Substitutions in a minibinder against a Corynebacterium methyltransferase

The target was methylated-DNA--protein-cysteine methyltransferase from Corynebacterium, a member of a family of enzymes that repair alkylated DNA.

Target sequence: MDHHIRVDTPIGELLLIANEEGLSYVAFADENHAAHTAESTPGETPILIQARTQLDEYFTGQRREFSVPLSLRSGEDLGFRERAQRLLQTIPYGEIRTYGQLATELGSSGAVRAVGSACATNPLPLFVPCHRITRSDGSLGGYRGGLEAKQWLLNLEA

Starting binder, 88 residues: LLREFPPWEAVLGDDPESLEMTGDQFVLSYRKLKRKAEEAAAAGEAERAAKLRRYARRMLELAIRYYERAGAGGEVEEFVEELRRELQ

The predicted pose of the binder on its target:
């Protein structure tokens, strides 16, 4: 069954949700947590403790990569959104890619809008680093946690 | 992909003014986290206060690093020395 905790961070309080396989959702402070906690139980699980510890290390400069298990859909039948989100995991700390670069790697010129949508629906921001995607002109695009947080995270990692 | 896009120059700017602005952002983060840590301590939440102080210290370190990268002189250099004293 799913469990959740809340974690203080420099970008606000985050809600973390996990199941037995891994971390399954992260909500930002300004999102509606009640919608995400309706089907989960408050409580620390080994996965949630690991995720919280790794976030603390990340925000204090002691960690650049996360190793906590993520509960992401897998297998042969992944849609474009899931493939894009998994490709985001390959962007190293302190590096940036454009929406176009990801679209090209995923196979079509029309895919830029779909990459944007995949970032907007990313269930695991920070752990799946959609903040590391920008437009080719250097502008930020969008971010589920807000553009102030996106810029802040990029500056932290620079 | 990386050879055709030097992303940090396109987003973050490494001119002195941009680096100073980034330093300013981390000073603001430092002050907010310090205030929250003081509030947590006053509420008897010692473990939470300690965590918030660790975050605040990291923000102060980042601010100093950005100001130093800016190549700061004059007034900014004096401000950086004030920040260093707060770290100690």
């Amino acid at each position: 069954m799913d469990h959740h905790i809340r974690v203080d961070t420099p970008i606000g309080e985050l809600l973390l949700i996990a199941n037995e396989e891994g971390l399954s959702y992260v909500a930002f402070a300004d999102e509606n947590h009640a919608a995400h906690t309706a089907e989960s139980t408050p409580g620390e699980t080994p996965i949630l403790i690991q995720a919280r510890t790794q976030l603390d290390e990340y925000f204090t400069g002691q960690r650049r990569e996360f190793s906590v298990p993520l509960s992401l859909r897998s297998g042969e039948d992944l849609g474009f959104r899931e493939r894009a989100q998994r490709l985001l995991q390959t962007i190293p700390y302190g590096e940036i890619r454009t929406y176009g670069q990801l679209a090209t790697e995923l196979g079509s010129s029309g895919a830029v809008r779909a990459v944007g949508s995949a970032c907007a629906t990313n269930p695991l921001p920070l752990f799946v680093p959609c903040h590391r995607i920008t437009r080719s002109d250097g502008s930020l695009g969008g971010y589920r946690g807000g553009l102030e947080a996106k810029q802040w995270l990029l500056n932290l990692e620079a | 992909l990386l050879r055709e896009f030097p992303p940090w120059e396109a987003v973050l700017g490494d001119d002195p003014e941009s680096l100073e602005m980034t330093g300013d952002q981390f000073v603001l983060s430092y002050r907010k986290l310090k205030r929250k840590a003081e509030e947590a301590a006053a509420a008897g939440e010692a473990e939470r206060a300690a965590k918030l102080r660790r975050y605040a210290r990291r923000m102060l370190e980042l601010a100093i690093r950005y100001y130093e990268r800016a190549g700061a002189g004059g007034e900014v250099e004096e401000f950086v020395e004030e920040l260093r004293r707060e770290l100690q």

The site spanned the target's strand and loop at D8 to P10, the helix bearing D56, F59 and T60, and the helix bearing W152 and N155, with neighbouring loops. All structures and binding outcomes here came from computational prediction, and none was measured experimentally. Each trial was compared with the reference, the best design up to that point.

Trial 1 made A10->F in binder helix 1 and Q25->R in helix 2, and the edited binder was predicted to bind more strongly. A10 had only grazed target G138, whereas F10 lay against G138 and S139 and made a backbone hydrogen bond to Q151. Position 25 moved its hydrogen bond from target N155 to Q151. Helix 1 also gained backbone bonds to target G138 and L140, while giving up packing on I96, L154 and N155. Neither substitution could be credited alone, and both entered the reference.

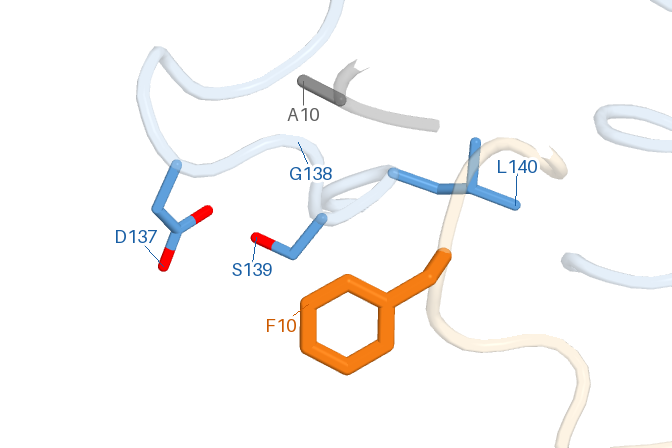
A10->F near target D137, G138, S139 and L140, with the old binder laid onto the new pose; close-ups show old side chains in gray, new ones in orange and target residues in blue. Here and below, any dashes link polar atoms that lie close in one sampled model; only those that persist from model to model count as bonds in the text.

In trial 2, the predicted outcome of F10->E was a loss. The glutamate found no steady contact, and the backbone bonds from binder E9 and V11 to the target loop disappeared. The ring had probably helped seat helix 1 there, which a charged side chain that favors water could not do. F10 stayed.

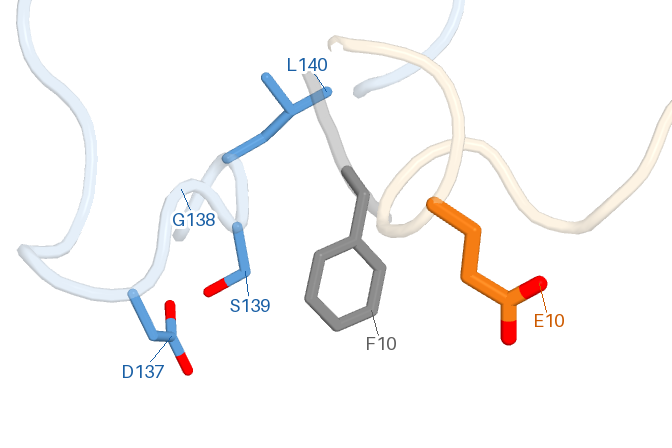
F10->E near target D137, G138, S139 and L140.

Trial 3 introduced E9->D and R25->Y, and modelled recognition deteriorated. Binder position 9 kept its backbone bond to target L140. Y25 traded the bond to target Q151 for one to the E148 backbone and leaned on W152, while binder W8 left E148. The new contacts apparently did not repay the changes, and the pair was dropped.

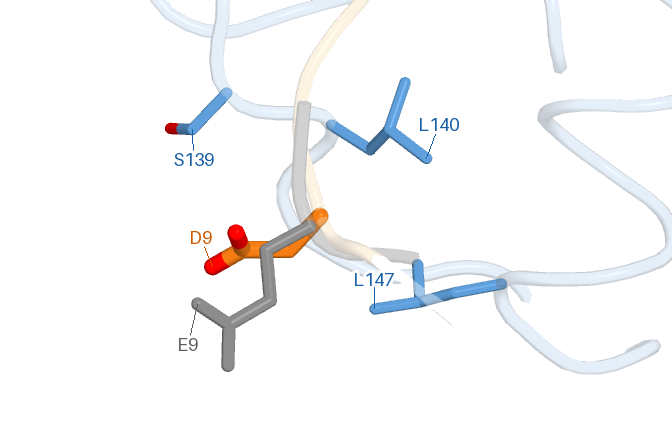
E9->D near target S139, L140 and L147.

In trial 4, the variant with T22->F and Y55->K appeared in the prediction to bind far less strongly. No reliable pose emerged, and it was discarded. Binder T22, in helix 2, had rested on target N155. Y55, in helix 3, had hydrogen-bonded to the target D8 backbone and covered T9, P10, D56, F59 and T60. Losing that broad ring or crowding N155 could each have been responsible.

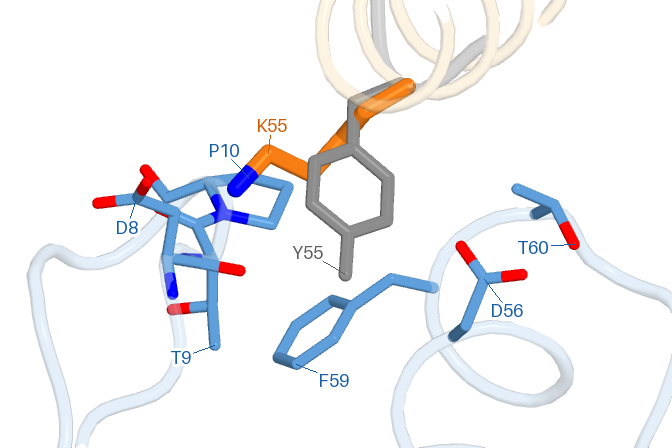
Y55->K near target D8, T9, P10, D56, F59 and T60, with the variant laid onto the earlier pose.

Trial 5 put W8->H, F26->L and Y55->R on the binder, and predicted binding fell steeply, again without a trustworthy pose. Binder W8 had contacted target L147 and E148, and F26 had lain against W152 and N155. Together with Y55, this altered aromatic contacts on all three binder helices, so the cause could not be localized. None was kept.

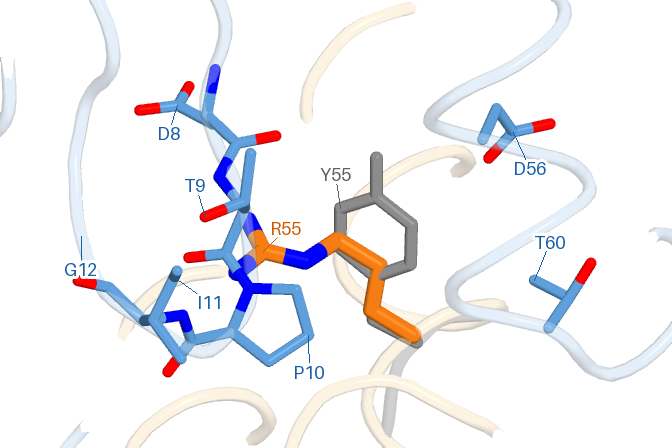
Y55->R near target D8 to G12, D56 and T60, with the variant laid onto the earlier pose.

Trial 6, T22->S with R58->F, gave a better predicted binder. S22 hydrogen-bonded to target N155, where threonine had only packed. Binder R58, in helix 3, had touched just T60, but F58 spread over target F59, T60, G61 and L156, a largely nonpolar patch that plausibly suited a ring. Binder F26 also reached L156, although helix 1 lost some loop contacts. The two substitutions were carried forward together.

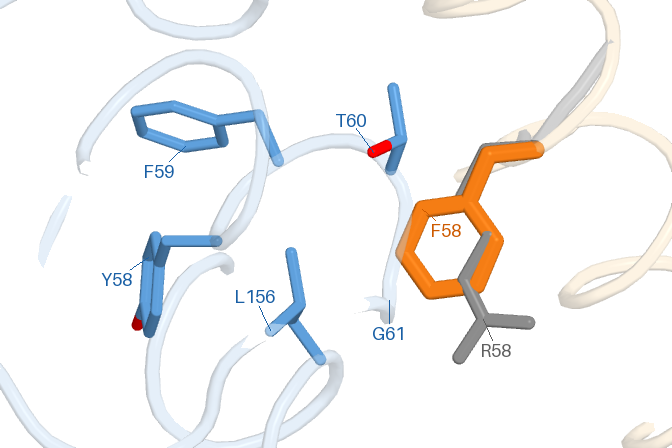
R58->F near target Y58, F59, T60, G61 and L156.

With E4->D in trial 7, the binder was expected to bind about as strongly as before. Neither acid held a steady target contact from the binder's N-terminal loop. Binder L62 came against target L156 with no evident benefit, and the reference stood.

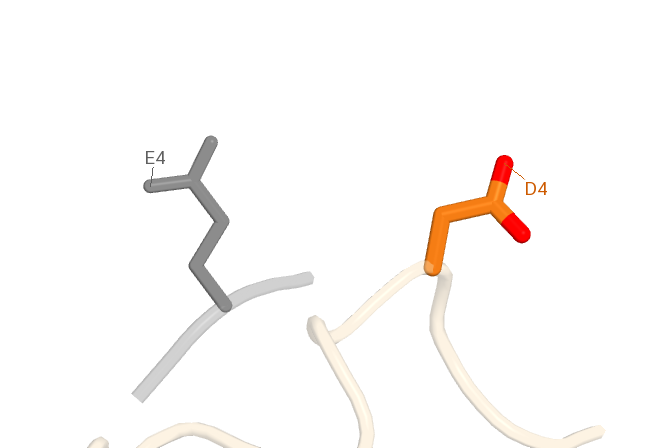
E4->D, with the old binder laid onto the new pose and no target residue near enough to draw.

For V11->T, R25->T and R54->Y in trial 8, the computed outcome was a loss. T11 settled on target G138, where valine had skimmed Q151. T25 exchanged packing on Q151 for a hydrogen bond to N155, and Y54 rested on T60, which arginine had hardly reached. Binder Y55, however, lost its bond to the target D8 backbone, which may have outweighed these additions. The set was rejected.

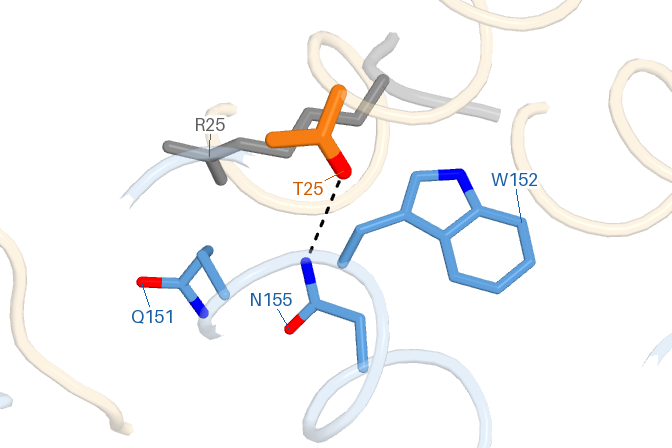
R25->T near target Q151, W152 and N155.

When F26->Y was made in trial 9, predicted recognition worsened. The ring still met target W152 and N155, but packing on L156 gave way to hydrogen bonds with the W152 and L156 backbones. A partly buried hydroxyl must shed its water, and here the bonds probably did not cover that cost. F26 remained.

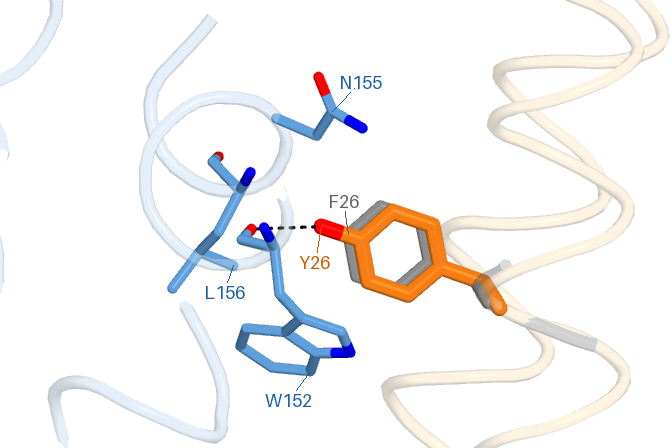
F26->Y near target W152, N155 and L156.

In trial 10, the variant carrying L12->A and F58->I seemed, by prediction, to bind less strongly. A12 lost the leucine's packing on target L154 and only brushed Q151 and N155. I58 retained T60 alone of the patch the ring had covered. Binder F26 left target L156, and Y55 lost its bond to the D8 backbone. Helix 1 regained loop contacts, but these apparently could not offset the reduced nonpolar cover. Neither substitution was retained.

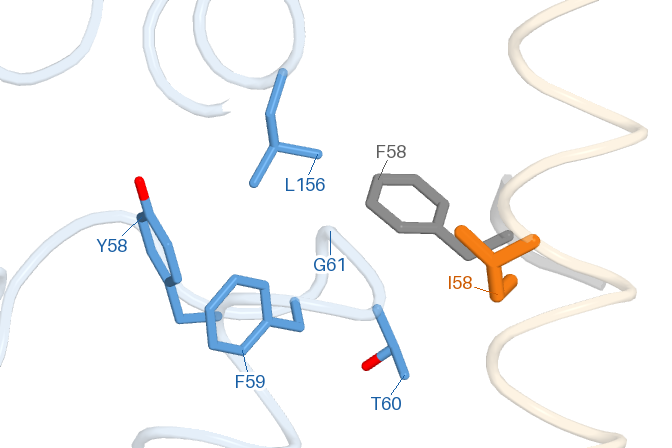
F58->I near target Y58, F59, T60, G61 and L156.

Trial 11 placed S22->D, L52->K and Y66->V on the binder, and modelled binding dropped sharply, with no dependable pose. Binder S22 and Y66 had both hydrogen-bonded to target N155, Y66 through that residue's backbone, and L52 had packed against target D8. Valine cannot make such a side-chain bond, so a disrupted hold on N155 was one possible cause. The reference was unchanged.

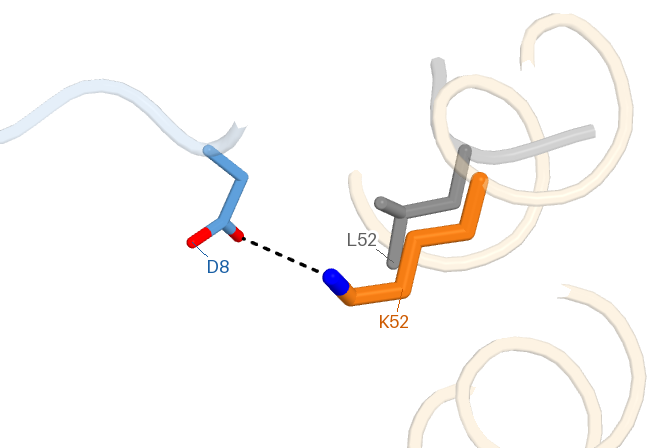
L52->K near target D8.

Trial 12, L52->F alone, yielded a better predicted binder. This helix 3 position packed on target D8 both before and after, while binder R25 gained target W152 and L62 gained L156. The larger ring may have improved the seating of the helices, though the contacts did not settle the reason. This variant became the reference.

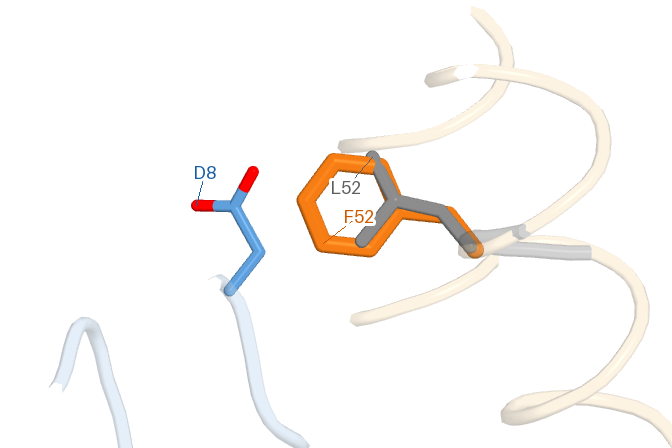
L52->F near target D8.

Edited by V11->N and Y55->W in trial 13, the binder was predicted to bind far less strongly. N11 lost the backbone bond that V11 had made to target Q151. W55 still covered target T9, P10 and F59 and added packing on D8 and D56, but it left T60 and made no bond to the D8 backbone. Binder K51 lost its bond to that backbone too. Aromatic bulk was perhaps insufficient without the tyrosine hydroxyl. The pair was dropped.

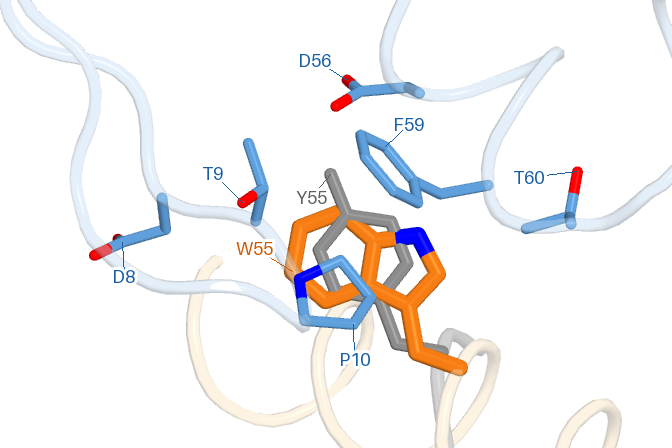
Y55->W near target D8, T9, P10, D56, F59 and T60.

In trial 14, the computed outcome of F26->S with Y55->W was a large loss. S26 hydrogen-bonded to target N155 but gave up the ring's packing on W152, N155 and L156. As before, binder positions 51 and 55 lost their bonds to the target D8 backbone. That recurrence pointed toward W55 without isolating it, and neither substitution was kept.

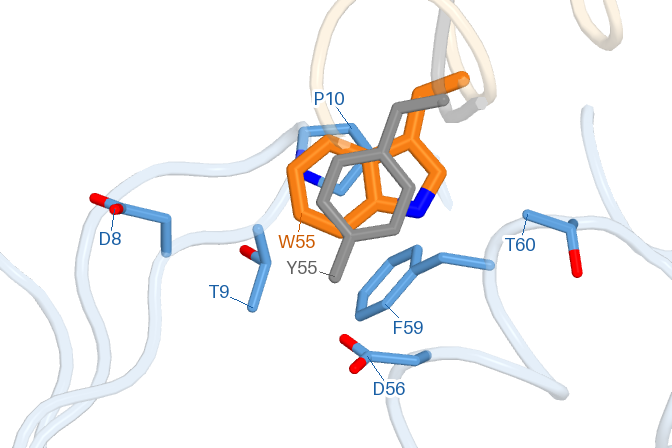
Y55->W near target D8, T9, P10 and F59, with D56 and T60 also drawn.

Once W8->F, E9->K and K36->Q were made in trial 15, predicted recognition improved. Binder W8 had by then no steady contact, while the smaller F8 packed on target L140, a natural nonpolar partner. Positions 9 and 36 held no steady contact before or after, although their altered charges might have mattered indirectly. All three joined the reference.

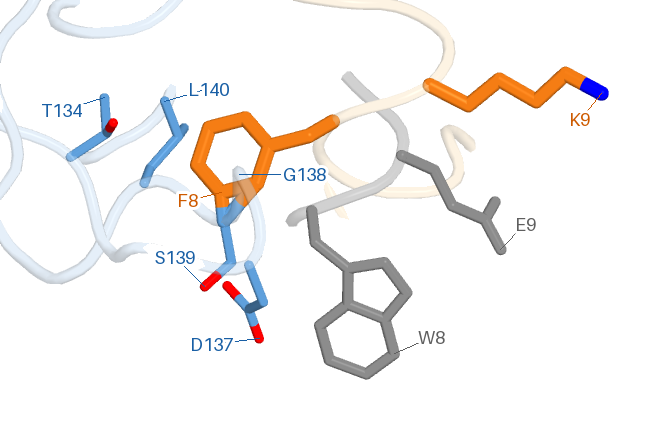
W8->F and E9->K near target T134 and D137 to L140.

In trial 16, the variant with L1->M and L2->D appeared to match the reference in predicted binding. Both positions lay in the binder's N-terminal loop, without steady target contact in either form. Binder F10 picked up target L147 and E148, and L12 picked up L140, to no clear effect. The reference was retained.

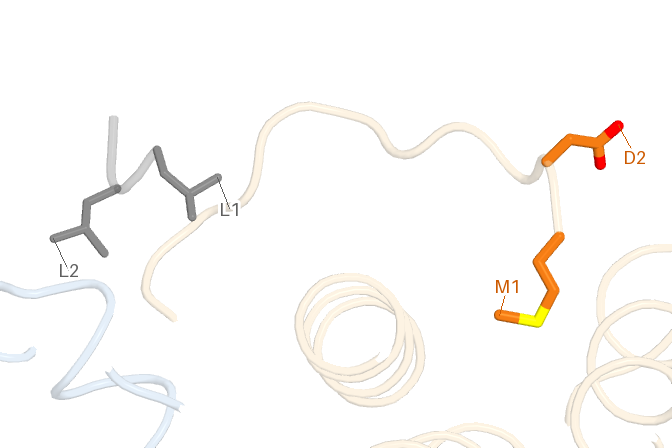
L1->M and L2->D, with the old binder laid onto the new pose and no target residue near enough to draw.

Trial 17 put V11->N and Y55->H on the binder, and computed binding went far down, leaving no credible pose. Binder V11 had made a backbone bond to target N155. Histidine, shorter than tyrosine, probably could not both cover the surface from target T9 to T60 and reach the D8 backbone, but N11 may also have contributed. Both were discarded.

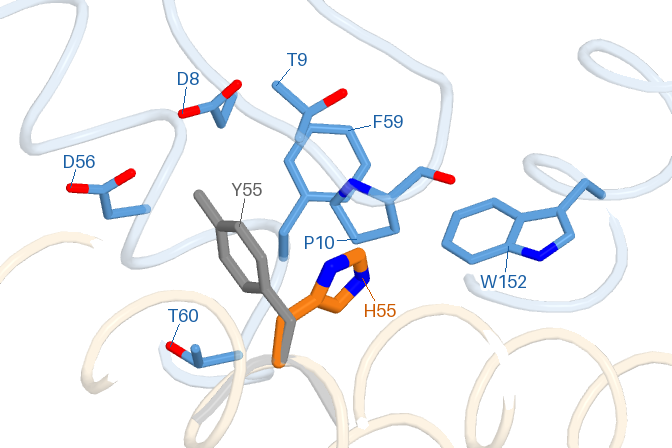
Y55->H near target D8, T9, P10, D56, F59, T60 and W152, with the variant laid onto the earlier pose.

Trial 18, F8->Y with R48->Y, produced a worse predicted binder. Binder Y8 made only glancing contact with target L140. In helix 3, the neutral Y48 gave up the arginine's salt bridge to target D8 and scarcely reached it. Either change could have accounted for the decline, and neither was kept.

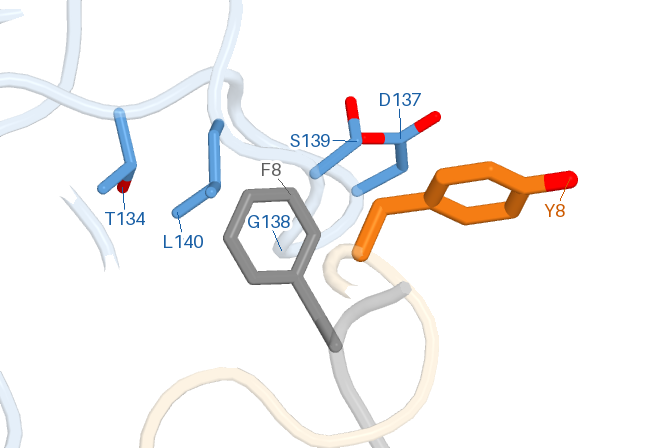
F8->Y near target T134 and D137 to L140.

The best design overall came from trial 15 and carried W8->F, E9->K, A10->F, T22->S, Q25->R, K36->Q, L52->F and R58->F. It was predicted to bind far better than the starting binder, with a confidently modelled interface.

Final sequence: LLREFPPFKFVLGDDPESLEMSGDRFVLSYRKLKRQAEEAAAAGEAERAAKFRRYARFMLELAIRYYERAGAGGEVEEFVEELRRELQ

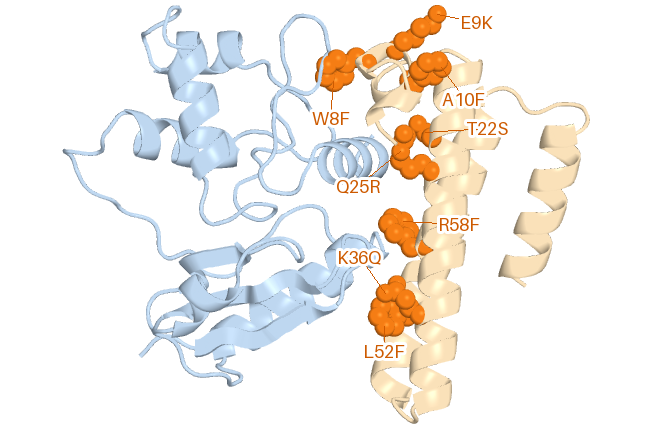
The whole final complex, with the target in pale blue, the binder in pale orange and side chains that differ from the start as orange spheres.

The predictions favored tyrosine at binder position 55, covering target T9, P10, D56, F59 and T60 while bonding to the D8 backbone. Every variant replacing it with K, R, W or H fared far worse, though each carried other substitutions. Around target D8, the favored design supplied R48 for a salt bridge, K51 for a bond to the backbone and F52, which outperformed leucine, for packing.

On the target's W152 to L156 stretch, the predictions favored nonpolar cover from binder F26, F58, M59 and L62, with F58 extending over target F59 to G61. Binder S22, R25 and Y66 supplied hydrogen bonds to target N155, and S29 to W152. In helix 1, they favored a design with F8 against target L140, and phenylalanine over glutamate at position 10, although F10 lacked a steady contact in the final model.

The changes to avoid, on these predictions, were replacing Y55, adding a hydroxyl at 26 and placing an acid at 10. Combinations that shrank F26 or F58, or removed R48 or Y66, were also disfavored. The substitutions tried in the N-terminal loop made little predicted difference.